Side-chain swaps in a nanobody against a death-on-curing family toxin

The target was a bacterial death-on-curing family toxin from a type II toxin-antitoxin system.

Target sequence: MNAEQPEFLFREILDVLQERSLHLFGGLRGVRDDGLIHSALASAENALFYGGGDLFDVAAAYAFHLAQAQAFFDGNKRTAVAAMLVFLEGNGVHVSNTHDDAIYDAIIAFAERRMGKAELAAFLRQSAGQM

Starting nanobody, numbered sequentially along the chain, as is the target: QVQLQESGGGLVQAGGSLRLSCAASGTFDFILYMGWYRQAPGKEREFVAAINLFGRTNYADSVKGRFTISRDNAKNTVYLQMNSLKPEDTAVYYCAVRLIIFRDITIEAYWGQGTQVTVSS

A model of the two together, with the target as the first chain:
Amino acid sequence: MNAEQPEFLFREILDVLQERSLHLFGGLRGVRDDGLIHSALASAENALFYGGGDLFDVAAAYAFHLAQAQAFFDGNKRTAVAAMLVFLEGNGVHVSNTHDDAIYDAIIAFAERRMGKAELAAFLRQSAGQM
Amino acid sequence: QVQLQESGGGLVQAGGSLRLSCAASGTFDFILYMGWYRQAPGKEREFVAAINLFGRTNYADSVKGRFTISRDNAKNTVYLQMNSLKPEDTAVYYCAVRLIIFRDITIEAYWGQGTQVTVSS
Repeated sequence: MNAEQPEFLFREILDVLQERSLHLFGGLRGVRDDGLIHSALASAENALFYGGGDLFDVAAAYAFHLAQAQAFFDGNKRTAVAAMLVFLEGNGVHVSNTHDDAIYDAIIAFAERRMGKAELAAFLRQSAGQM
Repeated sequence: QVQLQESGGGLVQAGGSLRLSCAASGTFDFILYMGWYRQAPGKEREFVAAINLFGRTNYADSVKGRFTISRDNAKNTVYLQMNSLKPEDTAVYYCAVRLIIFRDITIEAYWGQGTQVTVSS
């Protein structure tokens, strides 16, 4: 029996997430630099393959690298957070089903650079492990 | 609000086939998971099959090889093809969906009203 590796995000998912963000909040559609998107996706995968991380490390890496890359003209931070959640949920890791101020507060702290990639991963790990 | 509309249930003879459908509509941005559960009278609701956003499928052992789950992302619809039906497959089948509401970045779960499948000898 093969241990299944996680399903990683592919570019088309990010495009959908950015489009939804622009639909809801406005802004300029499009991509500033396509290579930055590919680099961010690769960096997140490397958290598993070369960084010795788990799914939560990969999820946090998505948020970190997509937000930092600013590869889209608008919607980068919200797209980054959404990508993080889509990755976890799509791989069967369920975070809270209700509005969770703790998750939102962690995302804000992360966006304001009061929380780093490793701390975000630890927060996600704890949040998924709680009943 | 999200609504799930199930269809395709009914009465069928043992050995027959049915195809269930469940279409999701309403205010949501992205479906993460769609699946089917069933509940026979006097029994607990049990998992049948699921398909995630990546297309990975999972089946209960009791239906493997007989049931096939698939989806149409453009229509936000999941299908359950049920072949070689047995009387023990008789149950109310419920559609279940997990999705993201992007405006609030929340993950929500919804259940359908259920559709009756009856398999006669």

All structures and binding effects described here were computed, and none were measured.

Variant 1. D29G/F54S changed two binder loops. In CDR1, Asp29 had formed a salt bridge with target Arg20, while in CDR2, Phe54 had rested against target Glu7, Leu9, Phe10, Ile13 and Gly90. Modeling suggested that the binder lost affinity, and the starting design remained the reference, the design to beat. No reliable binding geometry emerged. Removing both a charge pair and a broad hydrophobic contact may have left too little to hold the binder in place.

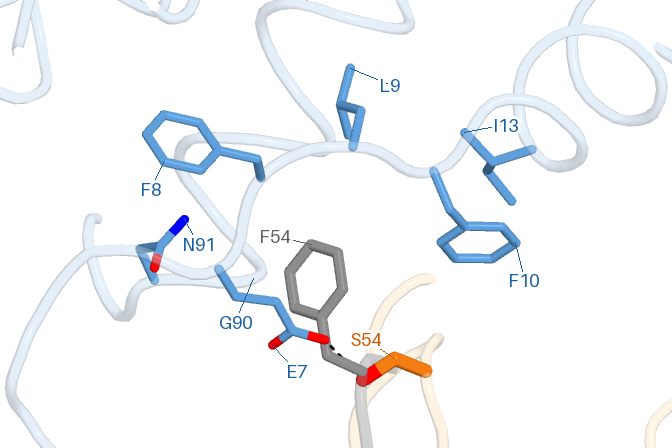
F54S near target Glu7, Leu9, Phe10, Ile13 and Gly90, with the old side chain gray, the new one orange and target residues blue. Dashes in these pictures mark polar contacts in a single prediction; the text follows the consensus of the predictions, so the two can differ.

Variant 2. F30L/F102V shrank two binder aromatics. Phe30 in CDR1 had touched target Val16 and Val86, and Phe102 in CDR3 had touched target Arg20, Ser21, Leu24, Arg78 and Ala82. Relative to the reference, this variant was predicted to bind better, and it became the new reference. Leu30 kept Val86, and Val102 kept Arg20, Ser21 and Arg78. Binder Ile100 also reached target Val86, which binder Leu53 lost, and the backbone of binder Arg103 hydrogen-bonded to target Arg78. Smaller side chains may have let the loops settle against the target's helices.

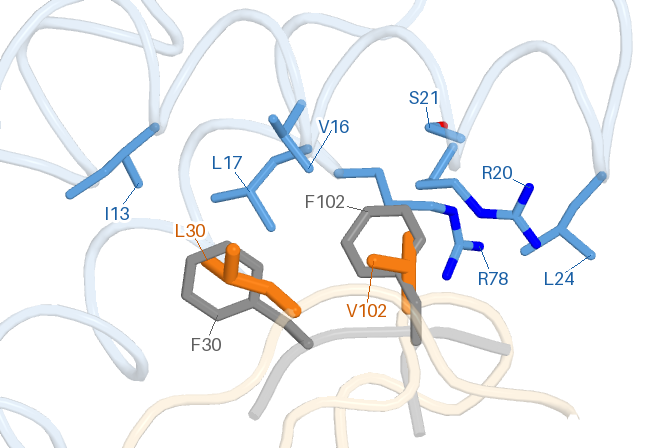
F30L/F102V with target Val16, Arg20, Ser21, Leu24 and Arg78.

Variant 3. N52D put a charge on binder Asn52, a CDR2 residue that had hydrogen-bonded to the backbone of target Gly90. The computed call was much worse binding, so the swap was dropped. The model could not place the binder with confidence. Asparagine can donate a hydrogen bond to a backbone carbonyl, whereas aspartate normally cannot, so the swap probably replaced a good partner with a repulsive one.

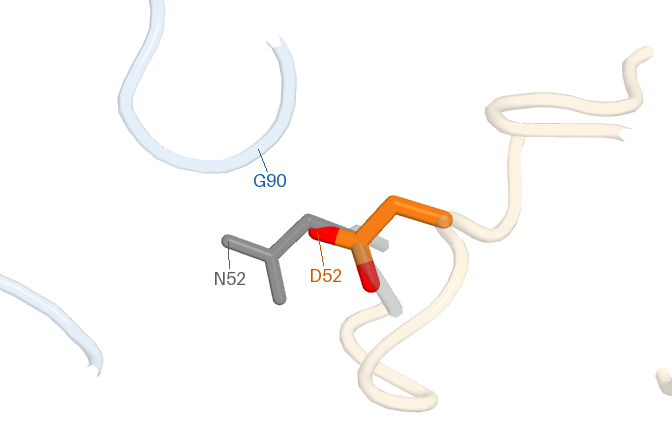
N52D beside target Gly90.

Variant 4. D29F/L53V/I105F/T106S touched all three binder loops. Asp29 had paired with target Arg20, Leu53 had contacted target Ile13 and Gly90, Ile105 had lain on target Arg78, Val81 and Leu85, and Thr106 had grazed target Thr98. The variant's predicted affinity rose above the reference, and all four swaps were kept. Phe29 met target Ser21 and Arg78, Val53 moved to Val86, Phe105 added Ala82, and Ser106 made no lasting contact. The backbones of binder Gly26 and Phe28 now hydrogen-bonded to target Arg20. Wider hydrophobic coverage and these bonds may have outweighed the lost salt bridge, though no one swap could be credited.

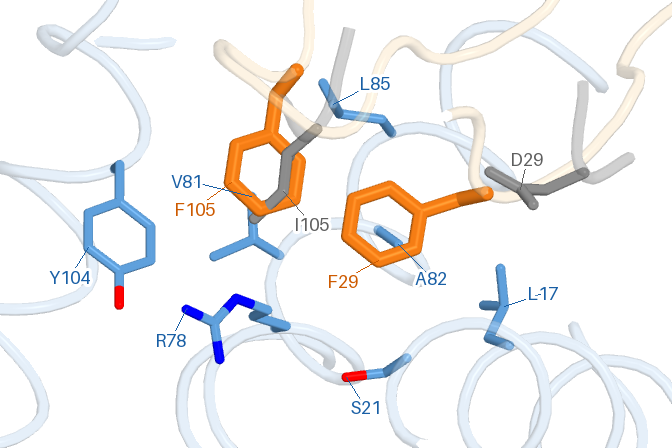
D29F/I105F among target Ser21, Arg78, Val81, Ala82 and Leu85.

Variant 5. G26W/Y33T/F54N/R56K altered CDR1 and CDR2. Binder Gly26 had bonded through its backbone to target Arg20, and Tyr33 had packed against target Glu89 and bonded to its backbone. Phe54 had covered target Glu7, Leu9, Ile13 and Gly90, and Arg56 had formed a salt bridge with that Glu7. With these swaps, affinity was expected to decrease sharply, and the reference stood. No credible complex was found. Disturbing so many contacts together probably cost too much, but the blame could not be divided.

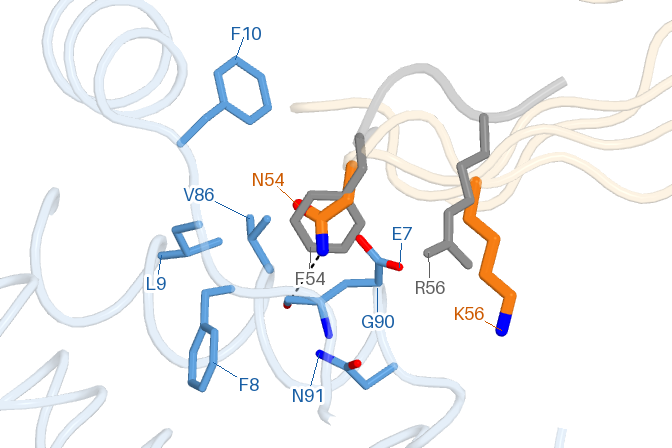
F54N/R56K near target Glu7, Leu9, Phe10 and Gly90.

Variant 6. I100L/A109E changed the binder's CDR3, where Ile100 had touched target Leu85 and Ala109 had no consistent partner. The model indicated improved binding, and this variant became the reference. Leu100 reached target Ala82 as well as Leu85, binder Phe29 gained target Leu17, and Glu109 stayed clear of the target. Leucine branches farther from the backbone than isoleucine and may have fitted this helix face better, although an indirect effect of Glu109 remained possible.

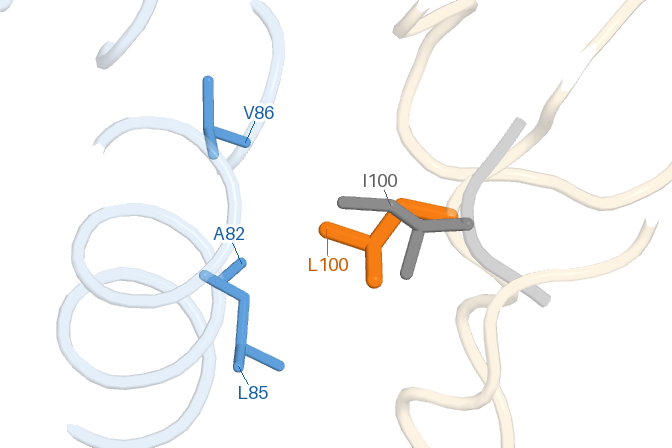
I100L against target Ala82, Leu85 and Val86.

Variant 7. F105L replaced the binder's CDR3 ring that had spanned target Arg78, Val81, Ala82 and Leu85. Modeling suggested that the binder lost affinity, and Phe105 was retained. Leu105 held only Val81 and Leu85. This lone swap implied that hydrophobic character was not enough here: the site seemed to need a side chain broad enough to span two turns of the helix.

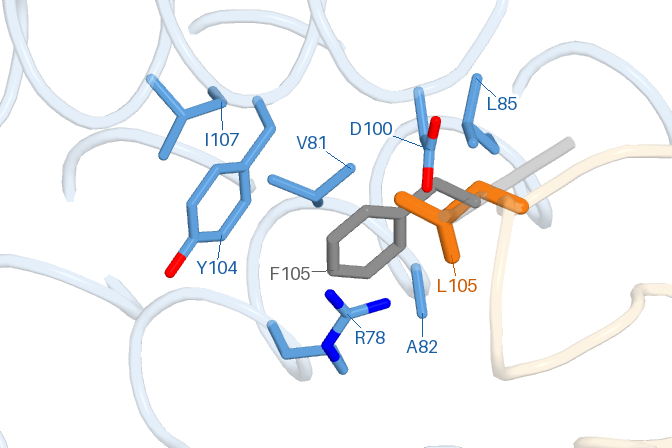
F105L against target Arg78, Val81, Ala82 and Leu85.

Variant 8. F54S/I107S put serines at two hydrophobic binder positions. Phe54 had covered target Glu7, Leu9, Ile13 and Gly90, and Ile107 in CDR3 had leaned on target Glu89. Relative to the reference, the pair was predicted to bind much worse and was discarded. Ser54 kept Glu7 and Gly90, even bonding to the latter's backbone, but lost Leu9 and Ile13. Ser107 merely brushed target Ser96. One new hydrogen bond apparently could not repay the nonpolar packing lost at two sites.

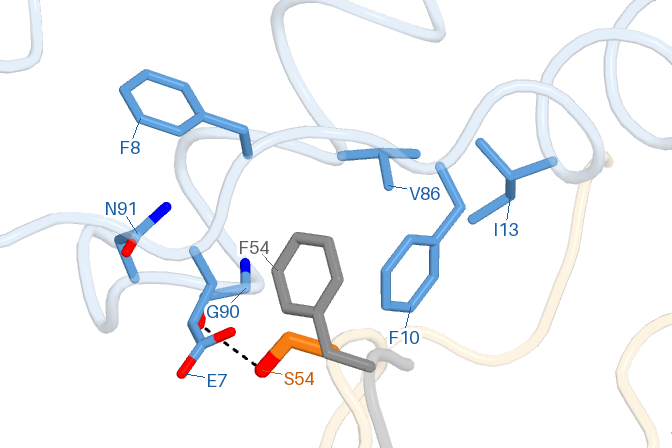
F54S with target Glu7, Phe10, Ile13 and Gly90.

Variant 9. F54D/I107T replaced the same binder residues, Phe54 on the target patch around Leu9 and Ile13, and Ile107 on target Glu89. The computed call was much worse binding, leaving the reference unchanged. The binder shifted position and its CDR1 contacts rearranged. Asp54 only skimmed target Ile13, and Thr107 only skimmed target His94 and Val95. A carboxylate probably suited neither the greasy patch nor the nearby target Glu7, though Thr107 may have shared the cost.

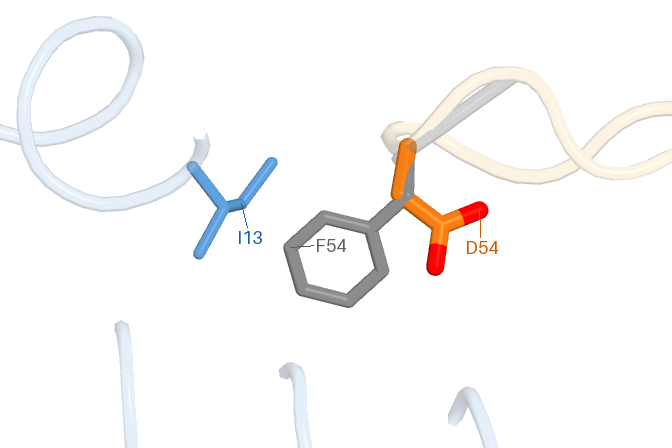
F54D near target Ile13, with the old binder laid onto the new pose.

Variant 10. F29V shortened binder Phe29, which by then sat against target Leu17, Ser21 and Ala82. The variant's predicted affinity sank below the reference, so Phe29 stayed. Val29 touched Leu17 and Arg20 and bonded to Arg20 through its backbone, but gave up Ser21 and Ala82. Binder Gly26 also lost its bond to target Arg20, and Leu100 lost target Leu85. Valine was probably too short to bridge the two target helices.

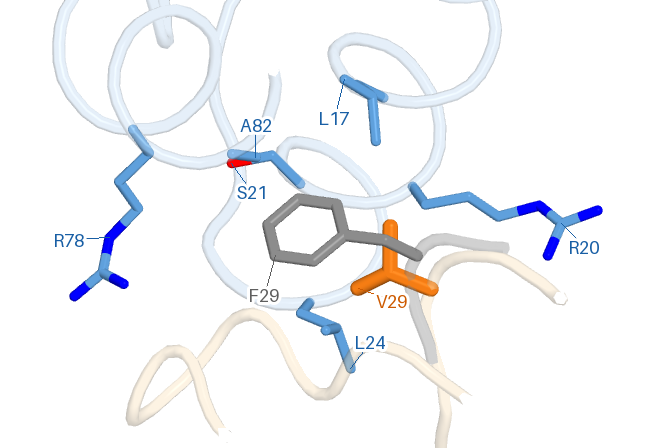
F29V among target Leu17, Arg20, Ser21 and Ala82.

Variant 11. G26W/R103W introduced two tryptophans into the binder. Gly26 had offered its backbone to target Arg20, and Arg103 in CDR3 had lain against target Leu24. With these swaps, affinity was expected to decrease, and neither was kept. Trp103 touched target Leu24 and Phe25 and made a backbone bond to Arg78, but Trp26 found no stable partner, and binder Phe29 lost target Leu17 and Ser21. Disruption of CDR1 may have outweighed the added CDR3 contacts.

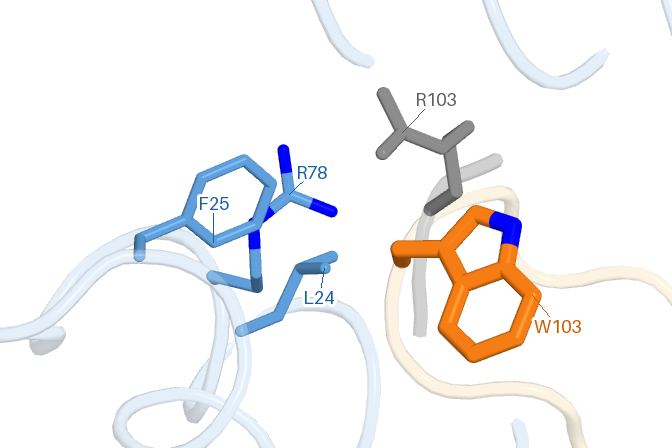
R103W with target Leu24, Phe25 and Arg78.

Variant 12. F29W/D104A enlarged binder Phe29, which had contacted target Leu17, Ser21 and Ala82, and trimmed binder Asp104, which had grazed target Tyr104. The model indicated impaired binding, and the reference stood. Trp29 kept all three partners and added target Phe25 and Arg78, while Ala104 made no regular contact. The contacts did not explain the result. The larger ring may have been crowded, or the aspartate may have helped indirectly.

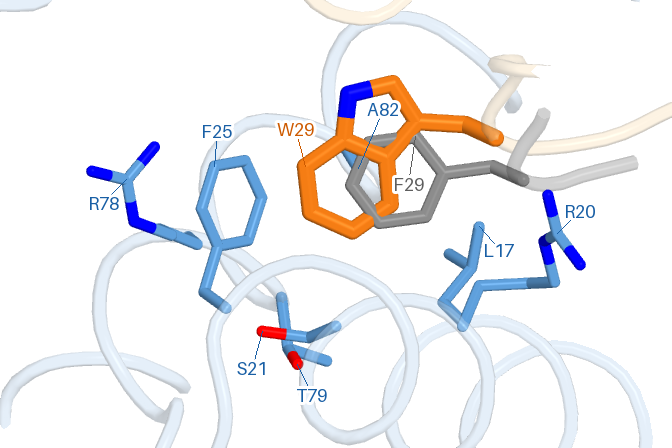
F29W among target Leu17, Ser21, Phe25, Arg78 and Ala82.

Variant 13. F105L/S106T changed neighbors in the binder's CDR3. Phe105 had covered target Arg78, Val81, Ala82 and Leu85, and Ser106 had brushed target Thr98. Modeling suggested that the binder lost affinity, so both swaps were dropped. Leu105 touched only Val81, Thr106 had no persistent partner, and binder Gly26 lost its bond to target Arg20. As in variant 7, the missing ring was the likely cause, and threonine offered no evident rescue.

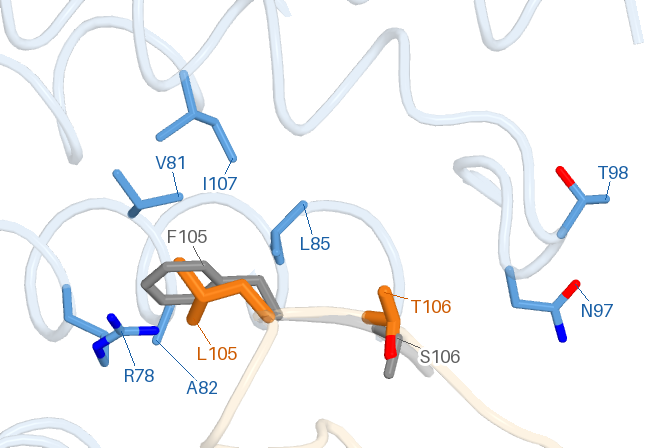
F105L/S106T near target Arg78, Val81, Leu85 and Thr98.

Variant 14. R103S/F105L replaced binder Arg103, which had touched target Leu24, along with Phe105 on the target's Arg78-to-Leu85 stretch. Relative to the reference, this variant was predicted to bind much worse, and it was set aside. Ser103 lost Leu24, and Leu105 held only Val81 and Leu85. Because F105L alone had a milder predicted cost, Arg103 seemed to contribute too, perhaps through the nonpolar stem of its long side chain.

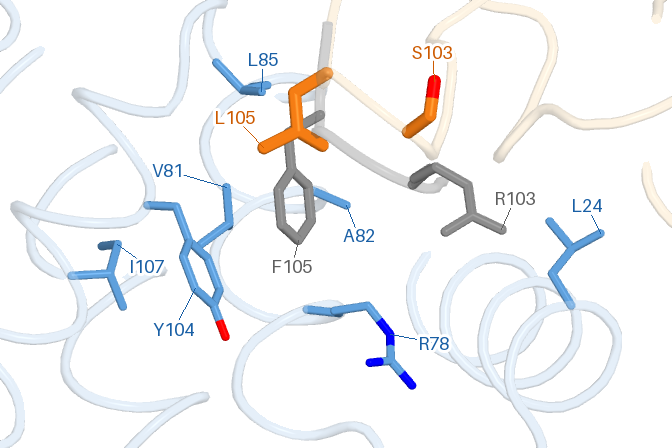
R103S/F105L with target Leu24, Arg78, Val81 and Leu85.

Variant 15. R103H/D104S removed two charges from the binder's CDR3, where Arg103 had contacted target Leu24 and Asp104 had lightly touched target Tyr104. The computed call was worse binding, and the reference was unchanged. Neither new residue held on to the target. Histidine may have lacked the reach to cover Leu24, although the loss of Asp104 could also have mattered.

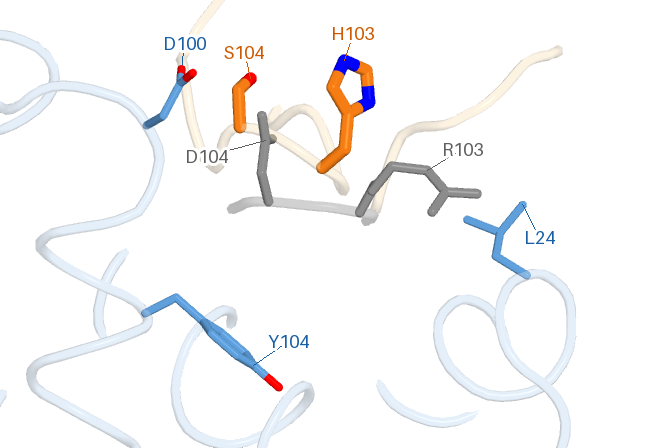
R103H/D104S near target Leu24, Asp100 and Tyr104.

Variant 16. F28I changed binder Phe28 in CDR1, which had engaged target Arg20 through a backbone hydrogen bond. The variant's predicted affinity rose above the reference, and the swap was kept. Ile28 itself hardly touched Arg20, and binder Gly26 lost its bond to it. Instead, target Arg20 bonded to the backbones of binder Phe29 and of framework residues Asn73 and Ala74. The benefit therefore seemed indirect: removing the ring may have let that arginine settle between CDR1 and the framework, offsetting some packing lost by binder Leu30 and Arg56.

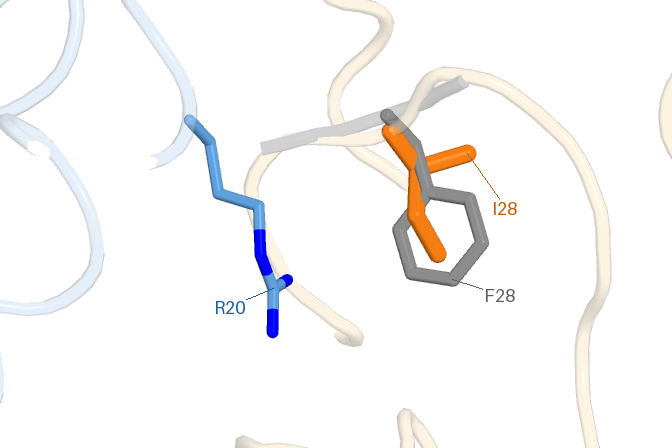
F28I beside target Arg20.

Variant 16 was the best design overall, with a confidently modeled interface and much better predicted binding than the start. It carried F28I/D29F/F30L/L53V/I100L/F102V/I105F/T106S/A109E.

Final sequence: QVQLQESGGGLVQAGGSLRLSCAASGTIFLILYMGWYRQAPGKEREFVAAINVFGRTNYADSVKGRFTISRDNAKNTVYLQMNSLKPEDTAVYYCAVRLLIVRDFSIEEYWGQGTQVTVSS

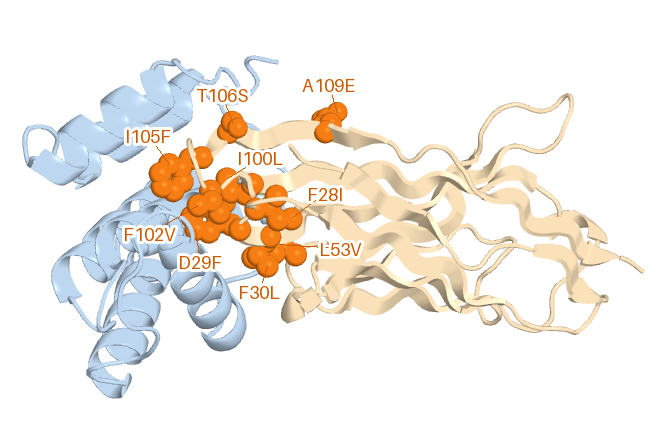
The whole final complex, with the target pale blue, the binder pale orange and side chains that differ from the start as orange spheres.

The predictions favored well-fitted hydrophobic side chains across the target's helices. Phenylalanine suited binder position 29, between target Leu17, Ser21 and Ala82, and position 105, along target Arg78 to Leu85. Aliphatic residues at binder positions 28, 30, 53, 100 and 102 accompanied the predicted gains, though only position 28 was tested alone. Binder Phe54 over target Leu9, Phe10 and Ile13, Ile107 against target Glu89, and Arg103 against target Leu24 appeared worth keeping, but were only changed alongside other residues.

The favored polar contacts were a hydrogen-bond donor at binder position 52 for target Gly90 and binder backbone groups around target Arg20. Salt bridges from binder Arg56 and Arg98 to target Glu7 and Glu89 remained in the final model. The predictions argued against aspartate at binder position 52, smaller side chains in place of Phe29 or Phe105, small or polar replacements at 54 and 107, and adding tryptophan simply to touch more of the target.